Student: The target is the Lcl C-terminal domain-containing protein from Nitrospinota: MTDSIRYIEEPSGSITDKKTGLQWLPKDSKQDLGGWKNIQEVLAYIRIMNQVYAGGCSDWRLPNEKEALSLFNPEVVQKDFEGKDIHISPFFVVSCAYRIWTSDVNDEGKHCCLNLRTGEKMYLDKSERENNSTRLVRGKTL

The starting minibinder is: DDWLIRLLRWLMRAARRDRNDRAAERRFRFILQELVKQELDDDHYDHESDDDDDDDRRRRRRRR

Co-folded model of the target and the binder:
């Protein structure tokens, strides 16, 4: 199954996922900022990206776990920032980060990250930066 | 919010028009980094996550 049918780039630069109805930005925050970010830092990044109407929109947010997982597809592969296989569609910009913050928080107050190399989640302290990026989504929450 | 936001909007459109314009990409990243840093600095006094004692005198000066 090719992803050329699933994803459409809008004239404004956002990406529509026809399978979920969600829209995404094509780059992750590490690609935009040049570095890893903790939860507080990605929230600030989201506020700025909304103010500048990235992708022609101003209602970007963190994905929840289901939405982040919807990007993971074991049948597609591209290369992440380290040149390793990552299971996000090549429709998204190459050399991406592999681990993205989500909006989910567990009972201990730790924040969920999804690993797009493996499809596995983990819970990290909100201050963790190393290897952590995010992707911005909009649309009806899954 | 200010003219830096408008400049960043303009740079984003310029970088989109020319896929290989590395200068536009570098300018976009630099200004985005600065705006995010400013956004965090505005929030910094409301957070307990500052664990560098070395910076307290600079925070007072920064408020001017």
């Amino acid at each position: 199954m090719t992803d050329s049918i699933r994803y459409i780039e809008e004239p404004s630069g956002s990406i529509t996922d026809k399978k979920t109805g969600l829209q995404w930005l094509p780059k992750d925050s590490k690609q935009d900022l040049g570095g890893w970010k903790n939860i507080q830092e990605v929230l600030a990044y989201i506020r700025i990206m909304n103010q500048v109407y990235a992708g022609g929109c101003s209602d970007w947010r963190l994905p929840n776990e289901k939405e982040a997982l919807s990007l993971f597809n074991p049948e597609v592969v591209q290369k992440d920032f380290e040149g390793k296989d990552i299971h996000i569609s090549p429709f998204f910009v190459v050399s991406c980060a592999y681990r993205i913050w989500t909006s989910d928080v567990n009972d201990e107050g730790k924040h969920c990250c999804l690993n797009l190399r493996t499809g596995e989640k983990m819970y990290l302290d909100k201050s963790e930066r190393e290897n952590n990026s995010t992707r911005l989504v909009r649309g009806k929450t899954l | 919010d200010d003219w830096l936001i408008r400049l960043l909007r303009w740079l984003m459109r310029a970088a989109r028009r020319d896929r290989n314009d590395r200068a536009a990409e570098r300018r976009f990243r630099f200004i985005l980094q600065e705006l995010v840093k400013q956004e965090l600095d505005d929030d910094h006094y409301d957070h307990e996550s500052d664990d560098d004692d070395d910076d307290d005198r600079r925070r007072r000066r920064r408020r001017r």

Tutor: Every structure here, and every gain, loss or tie in binding, is computed rather than measured.

Student: True or false: with the starting design as the baseline, L8I and R16K change predicted binding very little.

Tutor: False; predicted binding deteriorates. In the binder's first helix, I8 keeps leucine's contact with target V52. K16 forms a salt bridge to target E9, replacing arginine's hydrogen bond to the target's S12 backbone. The binder shifts, its R29 losing a hydrogen bond to the target's Q31 backbone and its L32 leaving target I48, which may outweigh the new bridge.

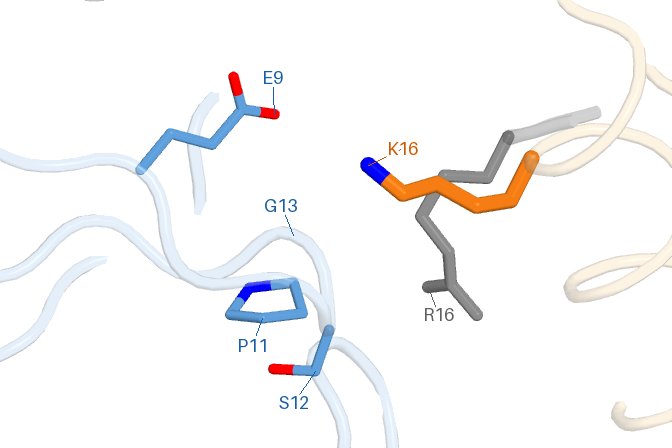
R16K near target E9, P11, S12 and G13, with the old side chain gray, the new one orange and target residues blue. The close-ups each come from a single predicted structure, whose polar contacts are dashed; only those that persist from model to model count as bonds in the text.

Student: Is the binder expected to bind better with L8D, R9P, L35D and H47S?

Tutor: No, far worse, with no reliable placement predicted. In the baseline, L8 and R9 touch target V52, L35 in the second helix touches target I48, and H47 has no lasting contact. Aspartates probably suit those nonpolar partners poorly, and proline may disrupt the first helix.

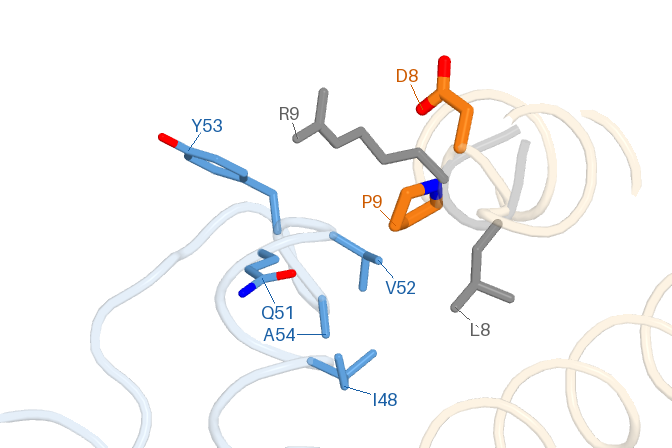
R9P and L8D, with target I48, Q51 and V52.

Student: What are R9L, E25D, Q33S and E48D likely to do to binding?

Tutor: They are predicted to diminish it. Binder R9 hydrogen-bonds to the target's Q51 backbone, whereas leucine only grazes target V52 and Y53. D25 keeps the salt bridge to target K27, S33 keeps the bond to the target's L33 backbone, and binder position 48 stays unengaged. Binder R29 also loses its bond to target Q31, so the missing backbone bonds are plausible causes.

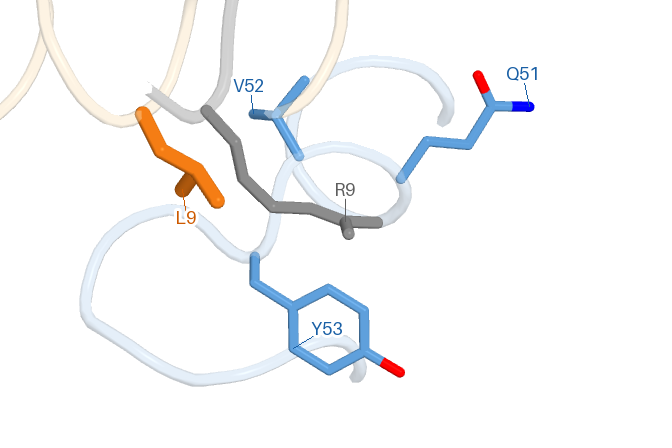
R9L beside target Q51, V52 and Y53.

Student: If H47A and R59A were the only differences from the baseline, would predicted binding remain the same?

Tutor: Yes, about the same. These binder positions, in the second and third helices, have no stable target contact before or after. The baseline stays.

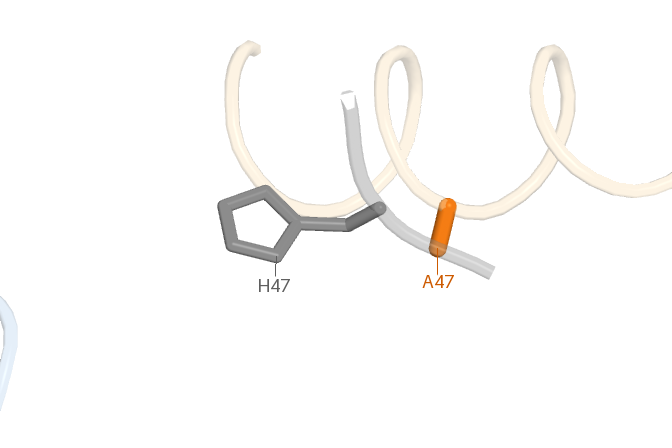
H47A, with no target residue close enough to draw.

Student: True or false: D46A and S49G change predicted binding very little.

Tutor: True. Both sit in the binder's second helix, and neither the old nor the new residues engage the target consistently. The swaps aren't kept.

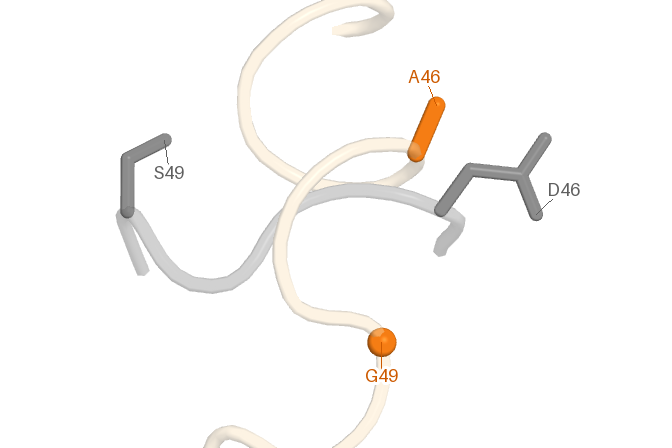
D46A and S49G, with no target residue close enough to draw.

Student: Does the modelled binder bind better with L8M, L32D, L35H and E48Y?

Tutor: No, far worse, and the model finds no convincing complex. Baseline L32 nestles among target D32, L33, Y45, I48 and M49. Aspartate would bring a negative charge into a largely hydrophobic patch that already has one. That is a likely problem, though the swaps at binder L8 and L35 also alter nonpolar contacts.

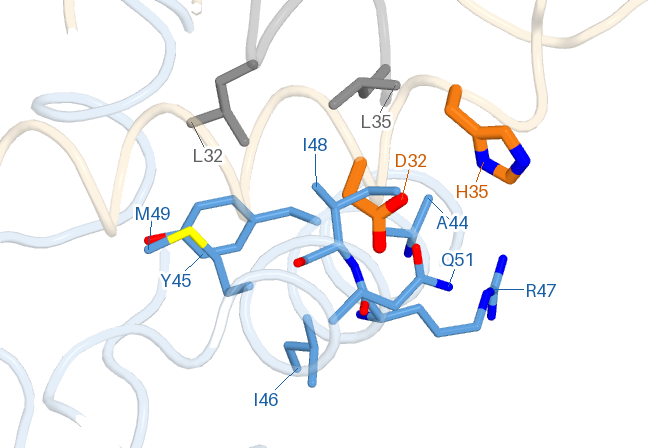
L32D and L35H, with target Y45, I48 and M49.

Student: What are L35I and S49T likely to do to binding?

Tutor: They are expected to weaken it. I35 still meets target I48, and T49, like the serine, has no regular partner. Binder R29, however, loses its bond to target Q31 and its contact with target L33. Isoleucine branches nearer the backbone and may seat the helix differently, but the local contacts don't explain the drop.

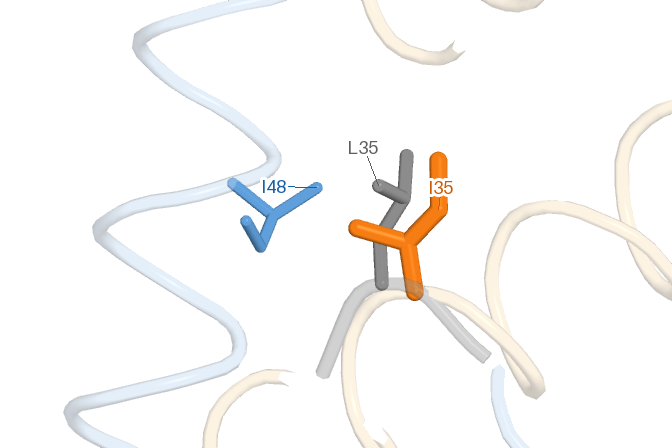
L35I beside target I48.

Student: If only R9L, L35N, V36H and D43L separated a design from the baseline, would predicted binding hold?

Tutor: No, it would fall sharply, leaving no dependable bound structure. Baseline L35 and V36 rest against target I48, with V36 also on target Y45, and polar replacements probably fit badly there. The leucines also cannot reproduce R9's hydrogen bond to target Q51 or D43's salt bridge to target R47.

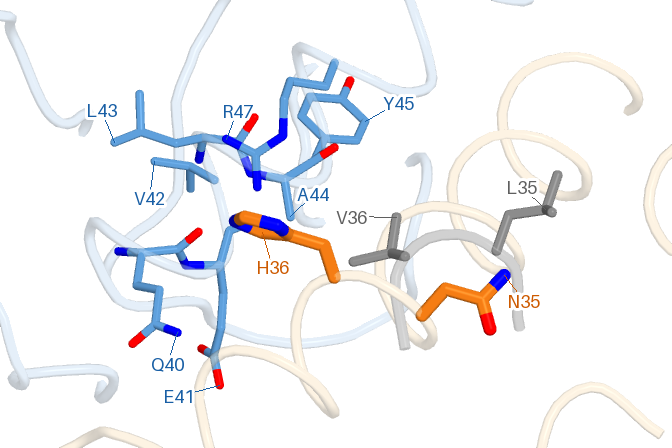
V36H and L35N, with target E41, A44, Y45 and R47.

Student: True or false: E25D, F28M, R29Y and E39R make little difference to predicted binding.

Tutor: False; it deteriorates greatly, and the binder can't be placed with confidence. Baseline E39 pairs with target R47, which an arginine could repel. Replacing binder R29 may also disturb its contacts with target Q31, L33 and G34, while F28 has only a faint contact with target D32 to lose. No single swap can be blamed.

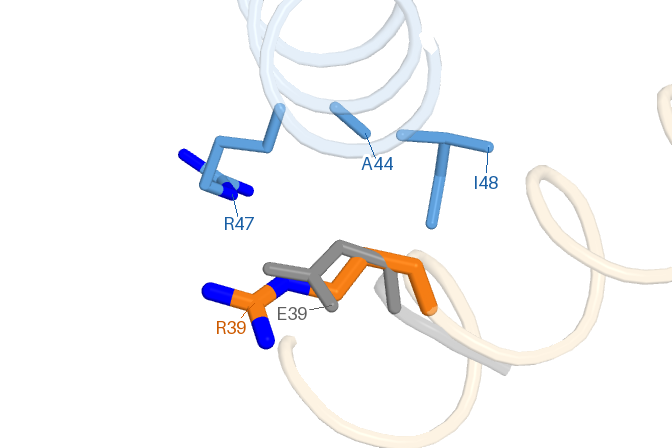
E39R, with target A44, R47 and I48.

Student: Is binding predicted to be better with E39I and L40S?

Tutor: No, worse. I39 still touches target A44 and I48 but gives up the salt bridge to target R47, and binder D43 loses its bridge too. Where L40 lies against target Q40, E41 and A44, S40 touches E41 and bonds to Q40 through its own backbone. Binder Q33 also loses its bond to target L33. These losses may add up.

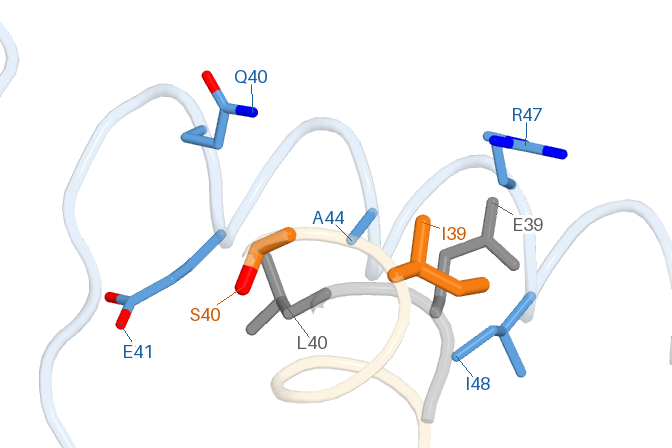
E39I and L40S near target Q40, E41, A44, R47 and I48.

Student: What's the likely effect of D1H, R9M, L35F and L40F?

Tutor: Predicted binding weakens. M9 stays on target V52 but lacks arginine's bond to target Q51. F35 keeps target I48, F40 keeps target Q40 and E41 but not A44, and the binder's first residue remains free. Elsewhere, binder V36 reaches target L33, while R16 stops resting against target S12. The larger rings apparently don't make up for what is lost.

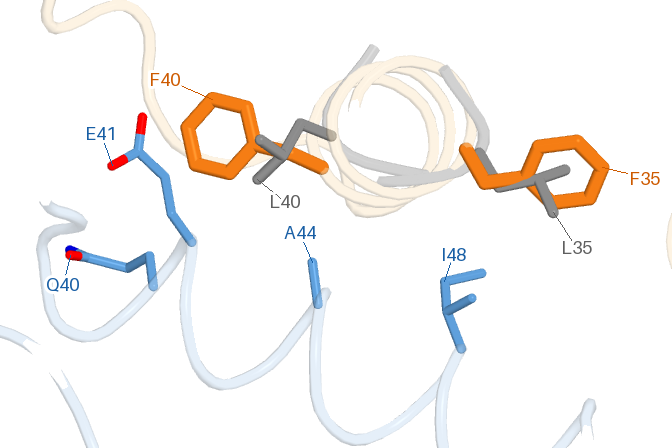
L40F and L35F near target Q40, E41, A44 and I48.

Student: If R16Q and L32Y were the only swaps, would predicted binding remain the same?

Tutor: Yes, roughly, so the baseline stands. Y32 retains target L33, Y45 and I48, drops target D32 and M49, and adds a hydrogen bond to Y45's backbone. Q16 merely brushes the target, without arginine's bond to target S12. The binder shifts, and its I5, Q33 and V36 shed contacts. Gains and losses may cancel, but the site seems able to hold an aromatic ring.

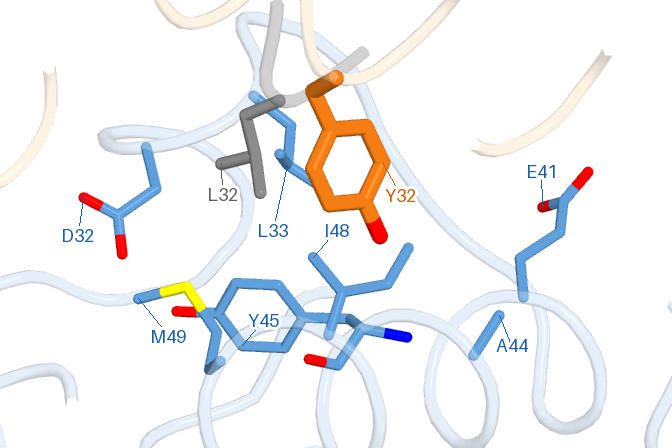
L32Y among target D32, L33, Y45, I48 and M49.

Student: True or false: R9K, R16A, E25Y and R29Q leave predicted binding nearly unchanged.

Tutor: False; it declines. Y25 trades the salt bridge with target K27 for packing against it, and hydrogen-bonds to target Q31 and D32. Binder H44 gains a bond to target Q40. But K9 loses the bond to target Q51, A16 disengages, and Q29 keeps target Q31 while leaving target L33 and G34. The new bonds seem not to repay those losses.

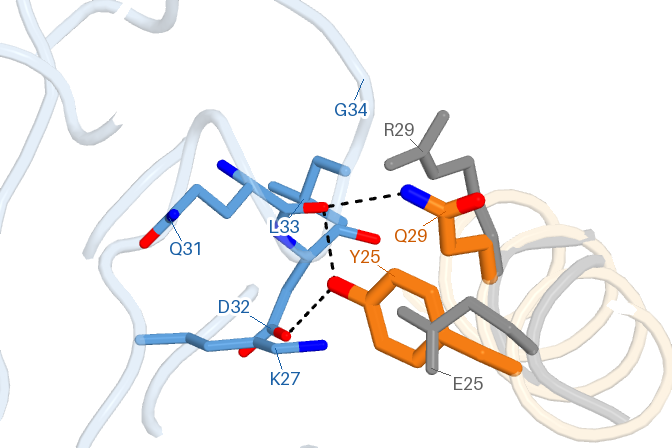
R29Q and E25Y near target K27, Q31, D32, L33 and G34.

Student: Is the binder expected to bind better with R9F, L32T, D43E and E48Y?

Tutor: No, far worse, with no trustworthy complex predicted. Threonine is smaller and more polar than binder L32 and probably underfills the patch around target Y45 and I48. Phenylalanine also cannot supply R9's side-chain bond to target Q51, so the cause may be shared.

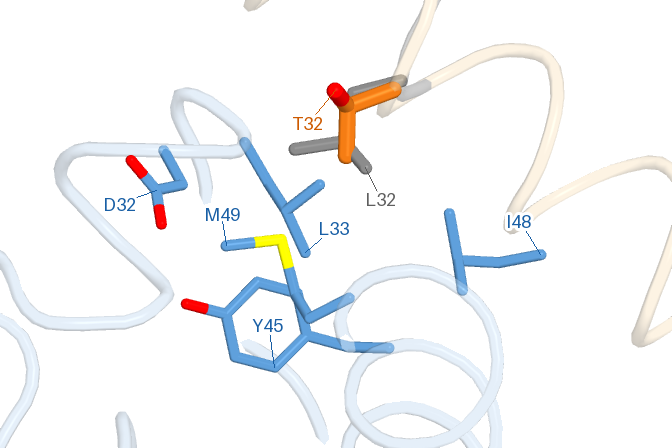
L32T, with target D32, L33, Y45, I48 and M49.

Student: What are E39V and L40V likely to do to binding?

Tutor: They are predicted to enhance it, and this design becomes the baseline. V39 sits against target A44, R47 and I48 without glutamate's salt bridge. V40 keeps target Q40 and E41 but no longer reaches A44. Compact nonpolar side chains may fit this stretch well and cost less to bury than a charge. Since E39I with L40S fares worse, removing the charge isn't sufficient, and neither valine can be credited alone.

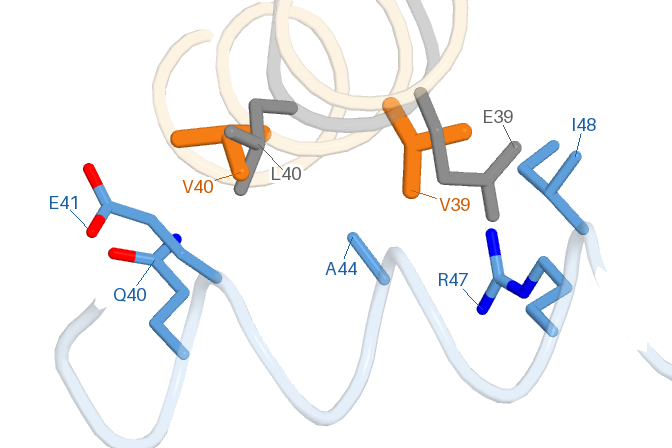
E39V and L40V near target Q40, E41, A44, R47 and I48.

Student: If L8N and V36L were the only differences from this baseline, would predicted binding stay the same?

Tutor: No, it would drop steeply, with no credible docked arrangement. Asparagine puts a polar group where binder L8 meets target V52. Baseline V36 fits against target A44 and Y45, where leucine may be too long. Either or both could be responsible.

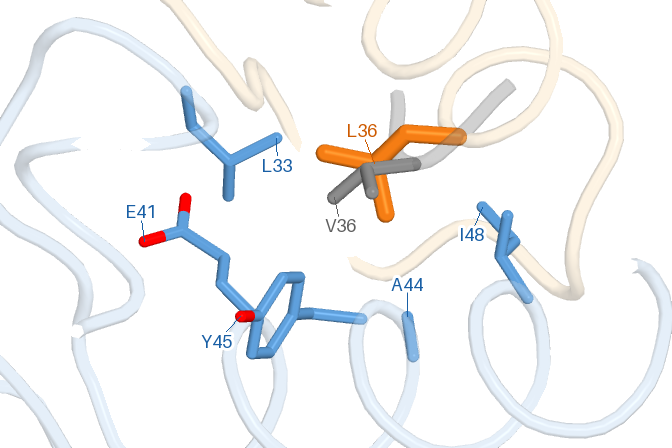
V36L, with target L33, A44, Y45 and I48.

Student: True or false: E25Q, F28Y, D42E and R64Q change predicted binding very little.

Tutor: False; it improves, and these swaps are kept. Where F28 only skims target D32 and M49, Y28 presses against D32 and hydrogen-bonds to it. Binder R29 gains a bond to that residue's backbone. This may outweigh Q25's lost salt bridge to target K27 and the reduced packing of binder L32, Q33 and V40. Binder positions 42 and 64 remain unengaged. Tyrosine's hydroxyl is a plausible cause, though no design isolates it.

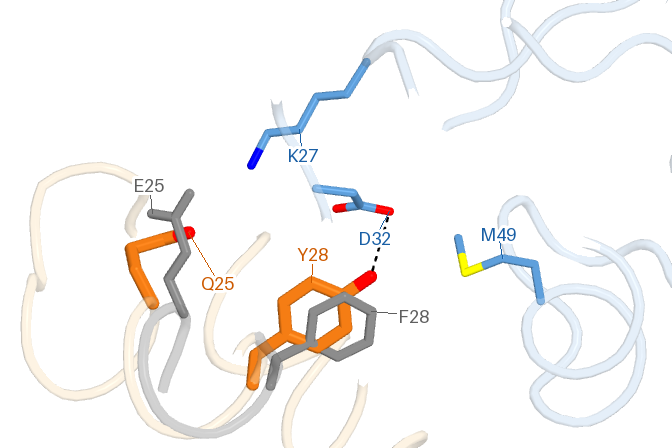
F28Y and E25Q near target K27, D32 and M49.

Student: Which design is best overall?

Tutor: The one carrying E25Q, F28Y, E39V, L40V, D42E and R64Q. It is predicted to bind far better than the start, with a confidently modelled interface.

Its sequence is: DDWLIRLLRWLMRAARRDRNDRAAQRRYRFILQELVKQVVDEDHYDHESDDDDDDDRRRRRRRQ

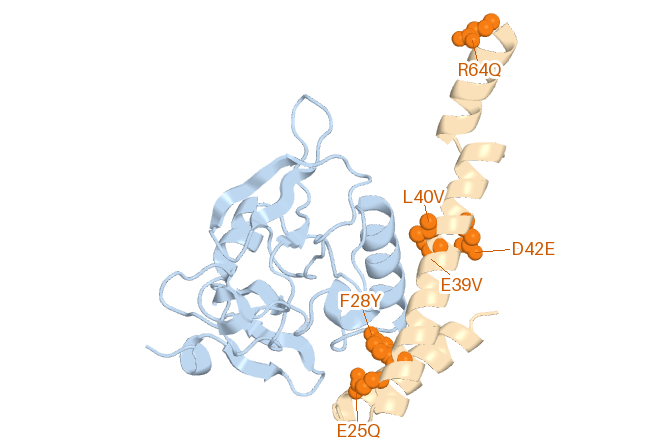
The final complex, with the target pale blue, the binder pale orange and side chains that differ from the start as orange spheres.

Student: What does this target want from a binder?

Tutor: The predictions favor a closely fitted nonpolar face along target A44, Y45, I48 and V52. The binder supplies it with L8 and M12 in its first helix and L32, L35, V36 and V39 in its second, followed by V40 against target E41. Binder position 32 seems to need a sizeable hydrophobic side chain, leucine or perhaps tyrosine, while 39 and 40 do best as paired valines.

Around that face, the predictions favor hydrogen-bond donors: binder R9, R16, R29 and Q33 reaching the target's backbone, and Y28 reaching target D32. Salt bridges from binder positions 25 and 39 appear dispensable, and swaps confined to noncontacting positions do little. Though the swaps come in groups, the predictions argue against charged or small polar residues at binder positions 8, 32 and 35, extra bulk at 36, proline in the first helix, arginine facing target R47, and giving up the arginines that bond to the target's backbone.